User: The target is Protein SCO1/2 from Burkholderiales: MQRRYFISTLAAALTVLATAAPGMAAPAYNGIDVTGAAIGPDYQLFYADGKPASLRDFKGKYVMLFFGFTQCPDVCPTALSRAVEIKRLLGADGNKLQIVFATVDPERDTGPLLAEYMRAFDPTFVSVRGNLAQTAKAAADFKIFYRKVPSGSSYTMDHTAITYVFDADSKIRLAFKHDQSAQQCADDLRKLMAPARPTSFLKGLFQ

The starting minibinder is: QEELESLEVDDDGDEIYIKYVLPKNSKNIEFYEFLFEQYKEIALKAADDDDDDDDDYESEEKEYKKGDYKYRTFKLRRR

Structure prediction before any mutation:
């Protein structure tokens, strides 16, 4: 039995001449790429301490913007807990990320209450609020539908559950769906934060 | 010339009307379809939260093209 020394090196190396046609590329992100969409571009709202707020105050950072309210039983704490985990998964790059929570319930969500609510999640998270008209305008500009829903002797709110991502130049880039995992969001942000590959690099490869 | 790209909702208490407008070749179609479905979900949930348990609501959904634009509308009205 002298044939046992077959060099079986051929089969494992060739698996994949693979399958991707040029026009059939997978989506670049787990979330939705909204680069250049008519979202925002900014709001006319105020920080918890009453100072005027702008997305441009965070120039140099990536911003995750979420519209919610403090008495939301599930969607808002889930989104903010996800944001905590996203920052952790990014490691050192988590310092490049700013979370902004905009209330759709300014009549109950006072500045001090919002500040305390944010602090329960992360000391770097910030909140913004305005009066009813300012809130309605910001929601419309950011494509957020919200409404009051009677609940006992008070009310709750139904609202669009989406997180918008702005880049370091305050430009809209991504929309995170509520059902995306923290890992999926972190993967998207890591990709977004990576330097763009220059066209001249590809040109050099084909010369 | 700016291309139109909008998603609007009008809620007057008796009717919820949702409308988007996009260029036919918009790269944002996935996003606007996703938002439109979320807006519909909120509207339909509002109808379910009404104390009236009968089928006193009617809905109408349309999709059409006009010029270089695509339109989609959803209307929910109490009868």
């Amino acid at each position: 039995m002298q044939r046992r020394y077959f060099i079986s090196t051929l089969a494992a190396a060739l698996t994949v001449l693979a399958t991707a046609a040029p026009g059939m590329a997978a989506p670049a992100y787990n979330g939705i790429d909204v680069t250049g969409a008519a979202i925002g571009p900014d709001y006319q709202l105020f920080y918890a301490d009453g100072k005027p707020a702008s997305l441009r105050d965070f120039k140099g950072k990536y911003v995750m913007l979420f519209f919610g309210f403090t008495q939301c039983p599930d969607v808002c704490p889930t989104a903010l807990s996800r944001a905590v985990e996203i920052k952790r998964l990014l490691g050192a790059d988590g310092n490049k990320l700013q979370i902004v929570f905009a209330t759709v319930d300014p009549e109950r969500d006072t500045g001090p209450l919002l500040a305390e609510y944010m602090r329960a999640f992360d000391p770097t998270f910030v909140s913004v609020r305005g009066n009813l008209a300012q809130t309605a305008k910001a929601a419309a500009d950011f494509k957020i539908f919200y409404r009051k829903v009677p609940s006992g002797s008070s009310y709750t709110m139904d609202h669009t559950a989406i997180t918008y991502v702005f880049d370091a130049d305050s430009k809209i880039r991504l929309a995170f769906k509520h059902d995306q995992s923290a890992q999926q969001c972190a993967d998207d942000l890591r990709k977004l934060m990576a330097p763009a590959r220059p066209t001249s690099f590809l040109k050099g490869l084909f010369q | 010339q700016e291309e139109l790209e909008s998603l609007e909702v009008d809620d007057d208490g008796d009717e919820i009307y949702i409308k988007y407008v996009l260029p036919k070749n918009s790269k944002n179609i996935e996003f606007y379809e996703f938002l439109f479905e979320q807006y519909k979900e909120i509207a339909l949930k509002a109808a379910d939260d009404d104390d009236d348990d009968d089928d006193d609501y009617e809905s109408e959904e349309k999709e059409y093209k006009k010029g270089d634009y695509k339109y989609r509308t959803f209307k929910l009205r109490r009868r």

Where does it sit?

Expert: Its helix lies across the target's strands and loops. Binder F31 and F34 cover a hydrophobic patch around target I32 and I162, while binder I42 rests against target F145, R147, D158 and H159. All structures and binding effects here are predicted, not measured.

User: What does I16V/F31E do, in the second strand and the helix?

Expert: Computed binding goes down sharply. Binder I16 only grazes the target, but F31 nestles among target I32, V34, I39, I162, Y164 and A175. Burying a charge there is probably costly, though the mutant has no reliable pose to inspect.

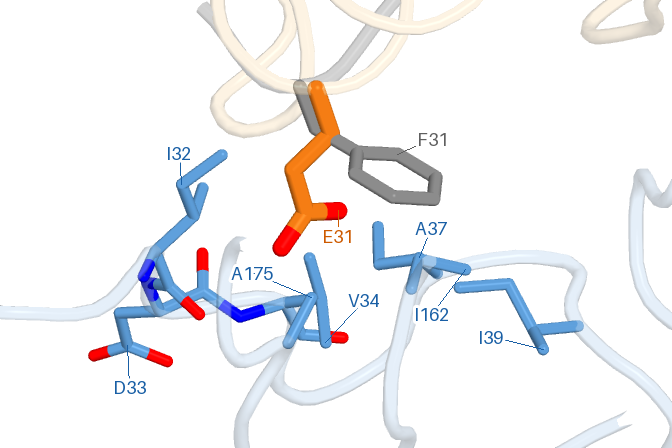
F31E, overlaid on the earlier pose, with the old side chain gray, the new one orange and target residues, including V34, I39 and I162, blue. The close-ups each come from a single predicted structure, whose polar contacts are dashed; a bond that most other predictions lack is treated as absent in the text.

User: And Y32A/Q38T, both in the helix?

Expert: This mutant is predicted to bind far worse, in a different pose. Binder Q38 hydrogen-bonds to the target's A161 backbone; threonine, perhaps too short, leans on target T160 instead. Y32A also removes faint contacts, so either swap could contribute.

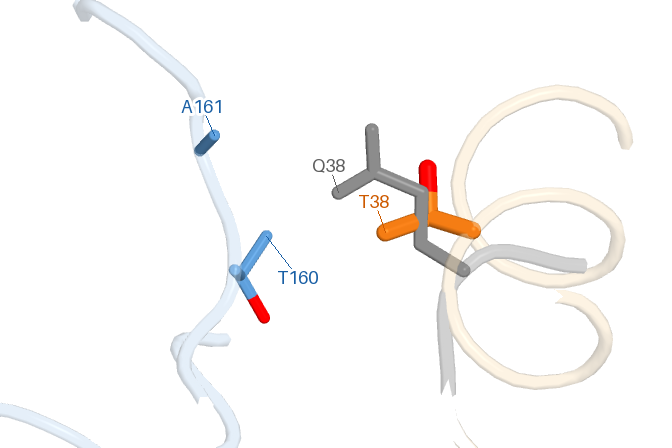
Q38T beside target T160 and A161.

User: What about F31T/I42F?

Expert: It is predicted to be very damaging. Threonine bonds to the target's D33 backbone but abandons most of the hydrophobic patch. Binder F42 keeps isoleucine's partners, yet the pose shifts and binder D11 loses its salt bridge to target R147.

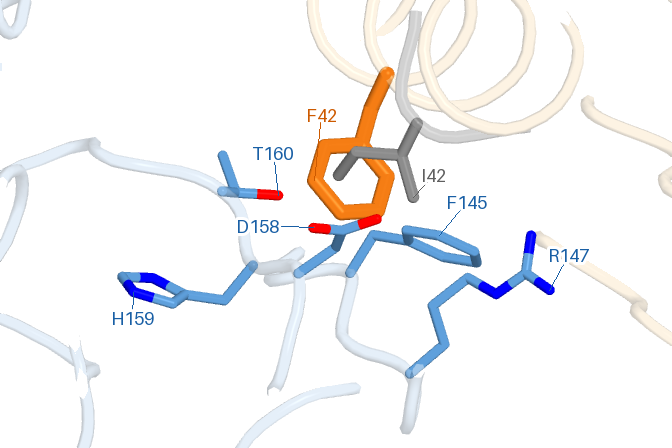
I42F among target F145, R147, D158 and H159.

User: How does F31Y/F34W/I42R fare?

Expert: Computed binding drops steeply. No dependable pose emerges, so contacts cannot explain it. Extra bulk and polarity may disturb the patch, and arginine could repel target R147.

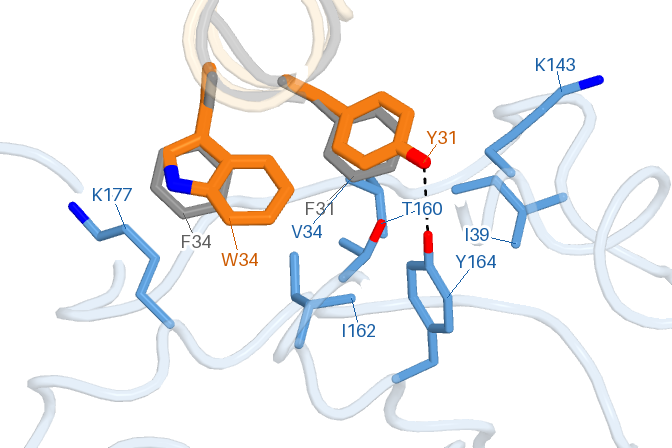
F31Y/F34W near target V34, I162 and K177.

User: What about N28H/F34Y, in a loop and the adjoining helix?

Expert: It is predicted to bind better and becomes the best design so far. Where asparagine only skims the target, binder H28 rests on target V34, G36 and A37 and hydrogen-bonds to the T35 backbone, a bond binder K27 gives up. Binder Y34 keeps the ring's contacts and adds a bond to the target's H178 backbone. Both plausibly help by pairing ring packing with hydrogen bonding.

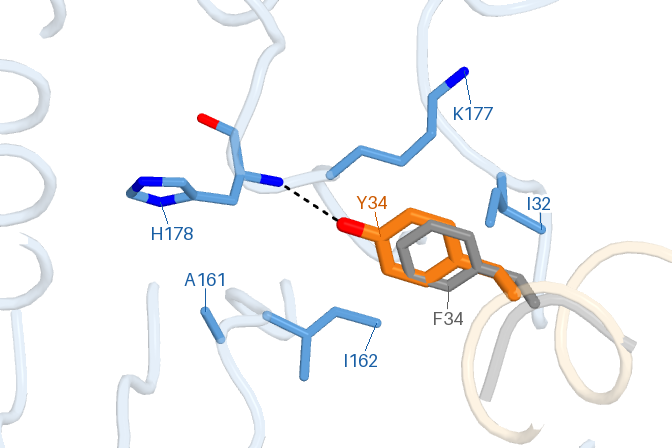
F34Y beside target I162, K177 and H178.

User: On that design, what does I16V/K45G/A46T do?

Expert: It is predicted to be tolerated, without a gain, and is not kept. Glycine loses the salt bridge to target D158, while threonine adds a hydrogen bond to target R147, possibly compensating. Binder position 16 stays marginal.

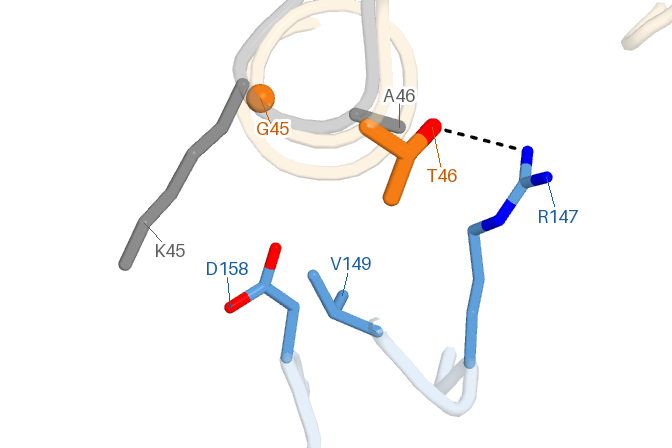
K45G/A46T near target R147, V149 and D158.

User: And Y34I/I42L/D49Y, along the helix?

Expert: Computed binding goes down. Binder I34 keeps only target I32, losing the H178 bond that isoleucine's side chain cannot make. I42L lets go of target R147, and D49Y of target V149. Binder Q38 also loses its backbone bond, so the cost may be shared.

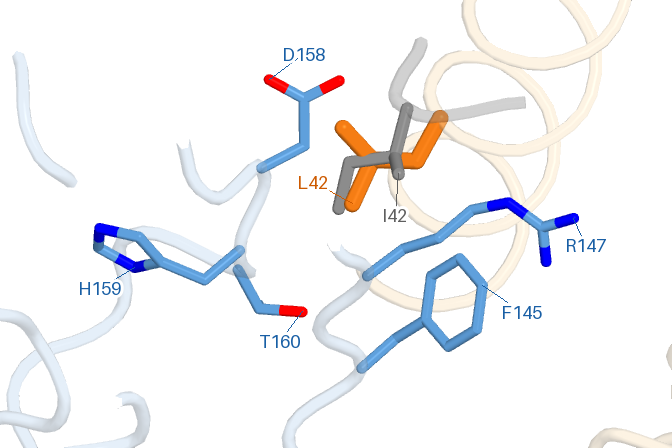
I42L among target F145, R147 and H159.

User: What happens with L4I/K75R, in an early loop and the fourth strand?

Expert: Predicted binding holds level, and neither swap is kept. Both are conservative, at positions with no lasting target contact before or after.

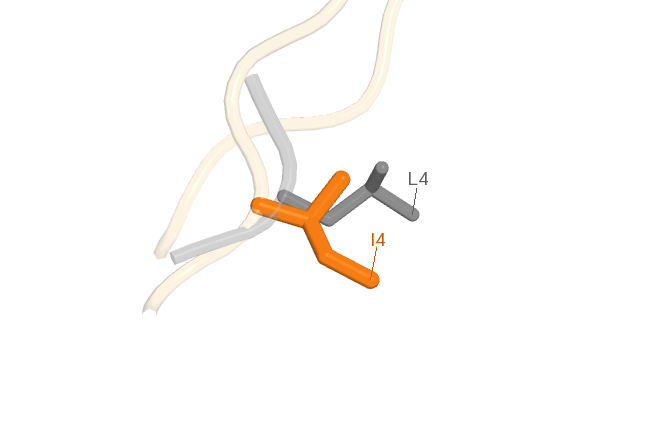
L4I, with no target residue close enough to draw.

User: How about I16H/H28V/Y39V?

Expert: The mutant is predicted to bind worse. H28V gives up the bond to target T35 and most of the loop packing. Y39V still touches target F145 but loses its packing and backbone bond with target K143. I16H removes only glancing contacts.

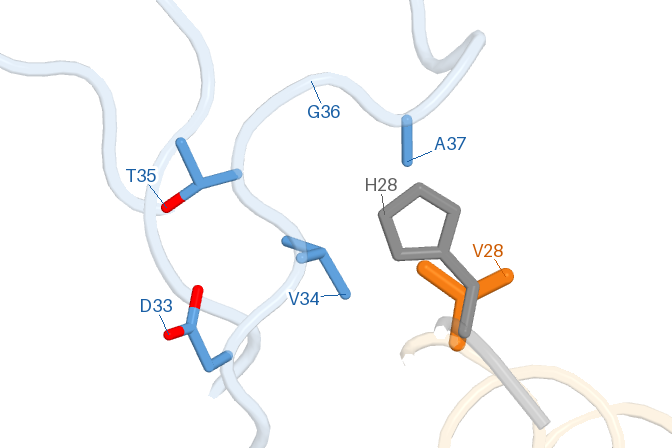
H28V beside target V34, T35, G36 and A37.

User: And E30W/F31W/A46Q, all in the helix?

Expert: Computed binding falls a long way. Binder W31 still covers the patch and Q46 still meets target R147, but E30W loosens contact with target I32. Binder D11's salt bridge and Q38's backbone bond disappear, suggesting that the larger side chains disturb the fit elsewhere.

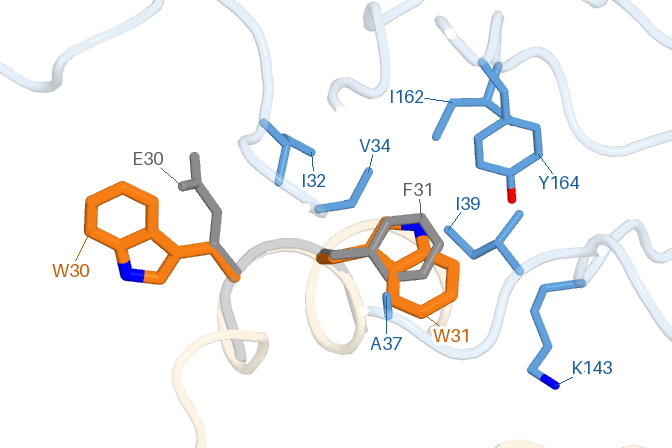
E30W/F31W near target I32, V34, I39 and I162.

User: What does D11W/Y34W do, in the first strand and the helix?

Expert: It is predicted to be damaging. D11W trades the salt bridge for packing on target F145 and R147. Binder W34 packs much as tyrosine does but lacks the bond to target H178. The pose shifts and binder Q38's bond goes too, so added packing apparently fails to replace these polar links.

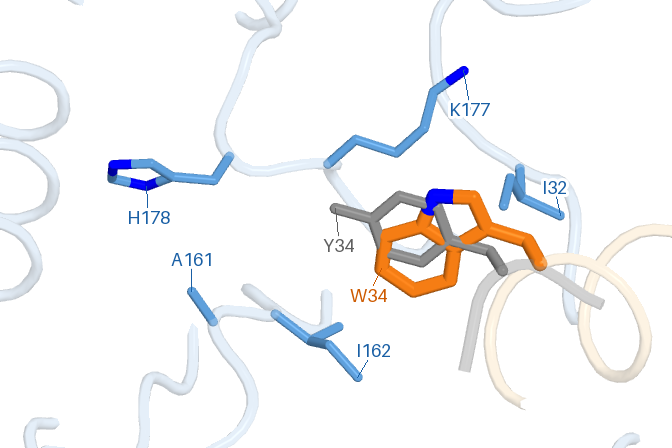
Y34W beside target I162, K177 and H178.

User: What about the helix swaps Q38E/Y39A/K45R?

Expert: Computed binding is about unchanged, so the best design so far stands. Glutamate retains the bond to the target's A161 backbone, and arginine the salt bridge to target D158. Alanine sheds nearly all of binder Y39's contacts, which hints that H28V matters more than Y39V in the earlier mutant.

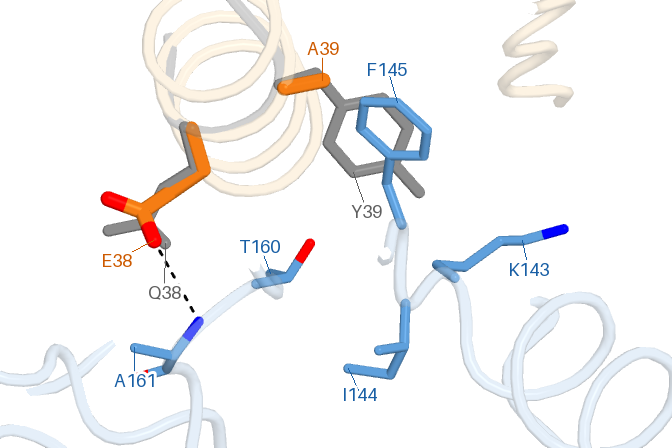
Q38E/Y39A near target K143, F145, T160 and A161.

User: And F31V/D48L/E63I, in the helix and third strand?

Expert: Computed binding goes up, making this the best design so far. Valine covers less of the patch, touching just target I32 and V34, while binder E5 gains target A37 and A38, and binder L7 gains target K143. A smaller nonpolar residue may let the binder's N-terminal stretch settle closer. Binder positions 48 and 63 make no stable contact before or after, but indirect effects remain possible.

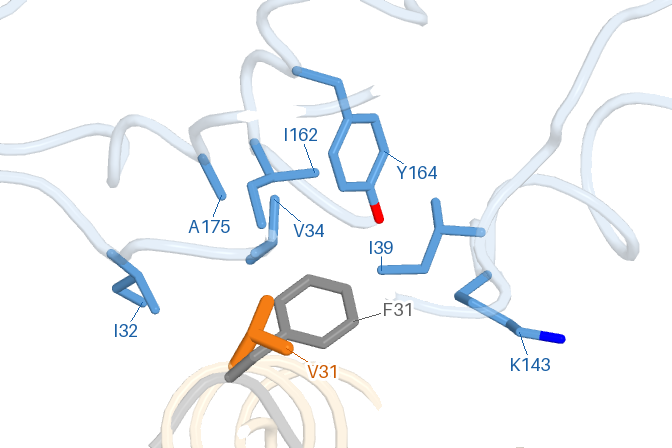
F31V facing target I32, V34, I39 and I162.

User: From there, what does K45R/R79K do?

Expert: It is predicted to be neutral and is not carried forward. Either positive residue at binder position 45 pairs with target D158, and the binder's terminal residue has no regular partner.

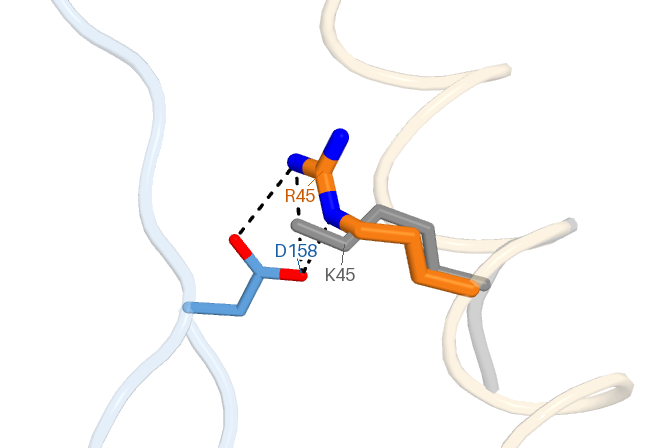
K45R beside target D158.

User: How does L35F/Q38M fare, in mid-helix?

Expert: It is predicted to bind worse. Phenylalanine adds target I39 and Y164 to leucine's contacts. Methionine still lies against target T160 and A161 but loses the backbone bond, and binder H28 loses one to target A37. The missing bonds or crowding by the ring could be responsible.

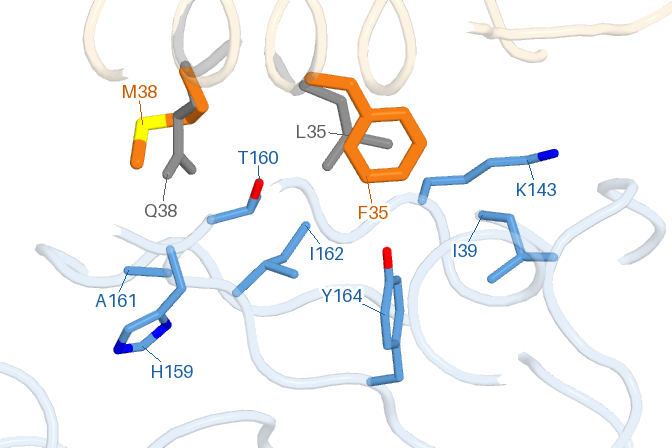
L35F/Q38M near target I39, T160, A161 and Y164.

User: Which design is best overall?

Expert: The one carrying N28H/F31V/F34Y/D48L/E63I, which has a confidently modelled interface and is predicted to bind better than the start: QEELESLEVDDDGDEIYIKYVLPKNSKHIEVYEYLFEQYKEIALKAALDDDDDDDDYESEEKIYKKGDYKYRTFKLRRR

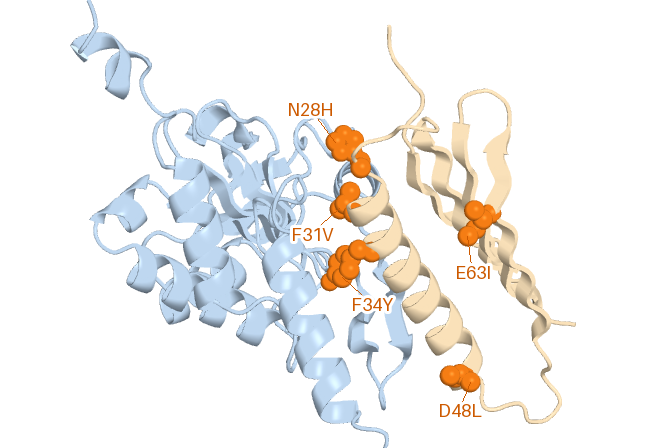
The final complex, target pale blue and binder pale orange, with side chains changed from the start as orange spheres.

User: What does this target want from a binder?

Expert: The predictions favor hydrogen bonds to the target's backbone, surrounded by moderate hydrophobic packing. That means histidine at binder position 28 for the target's T35 loop, tyrosine at 34 for target H178, and glutamine or glutamate at 38 for target A161. They also favor nonpolar binder residues between and beside these: valine at 31, leucine at 35 and isoleucine at 42. Binder positions 39 and 45 appear more forgiving.

They disfavor polar residues or tryptophan at 31, isoleucine or tryptophan at 34, replacing I42, and swaps that break position 38's backbone bond. Because every mutant combines swaps, each of these preferences remains an inference.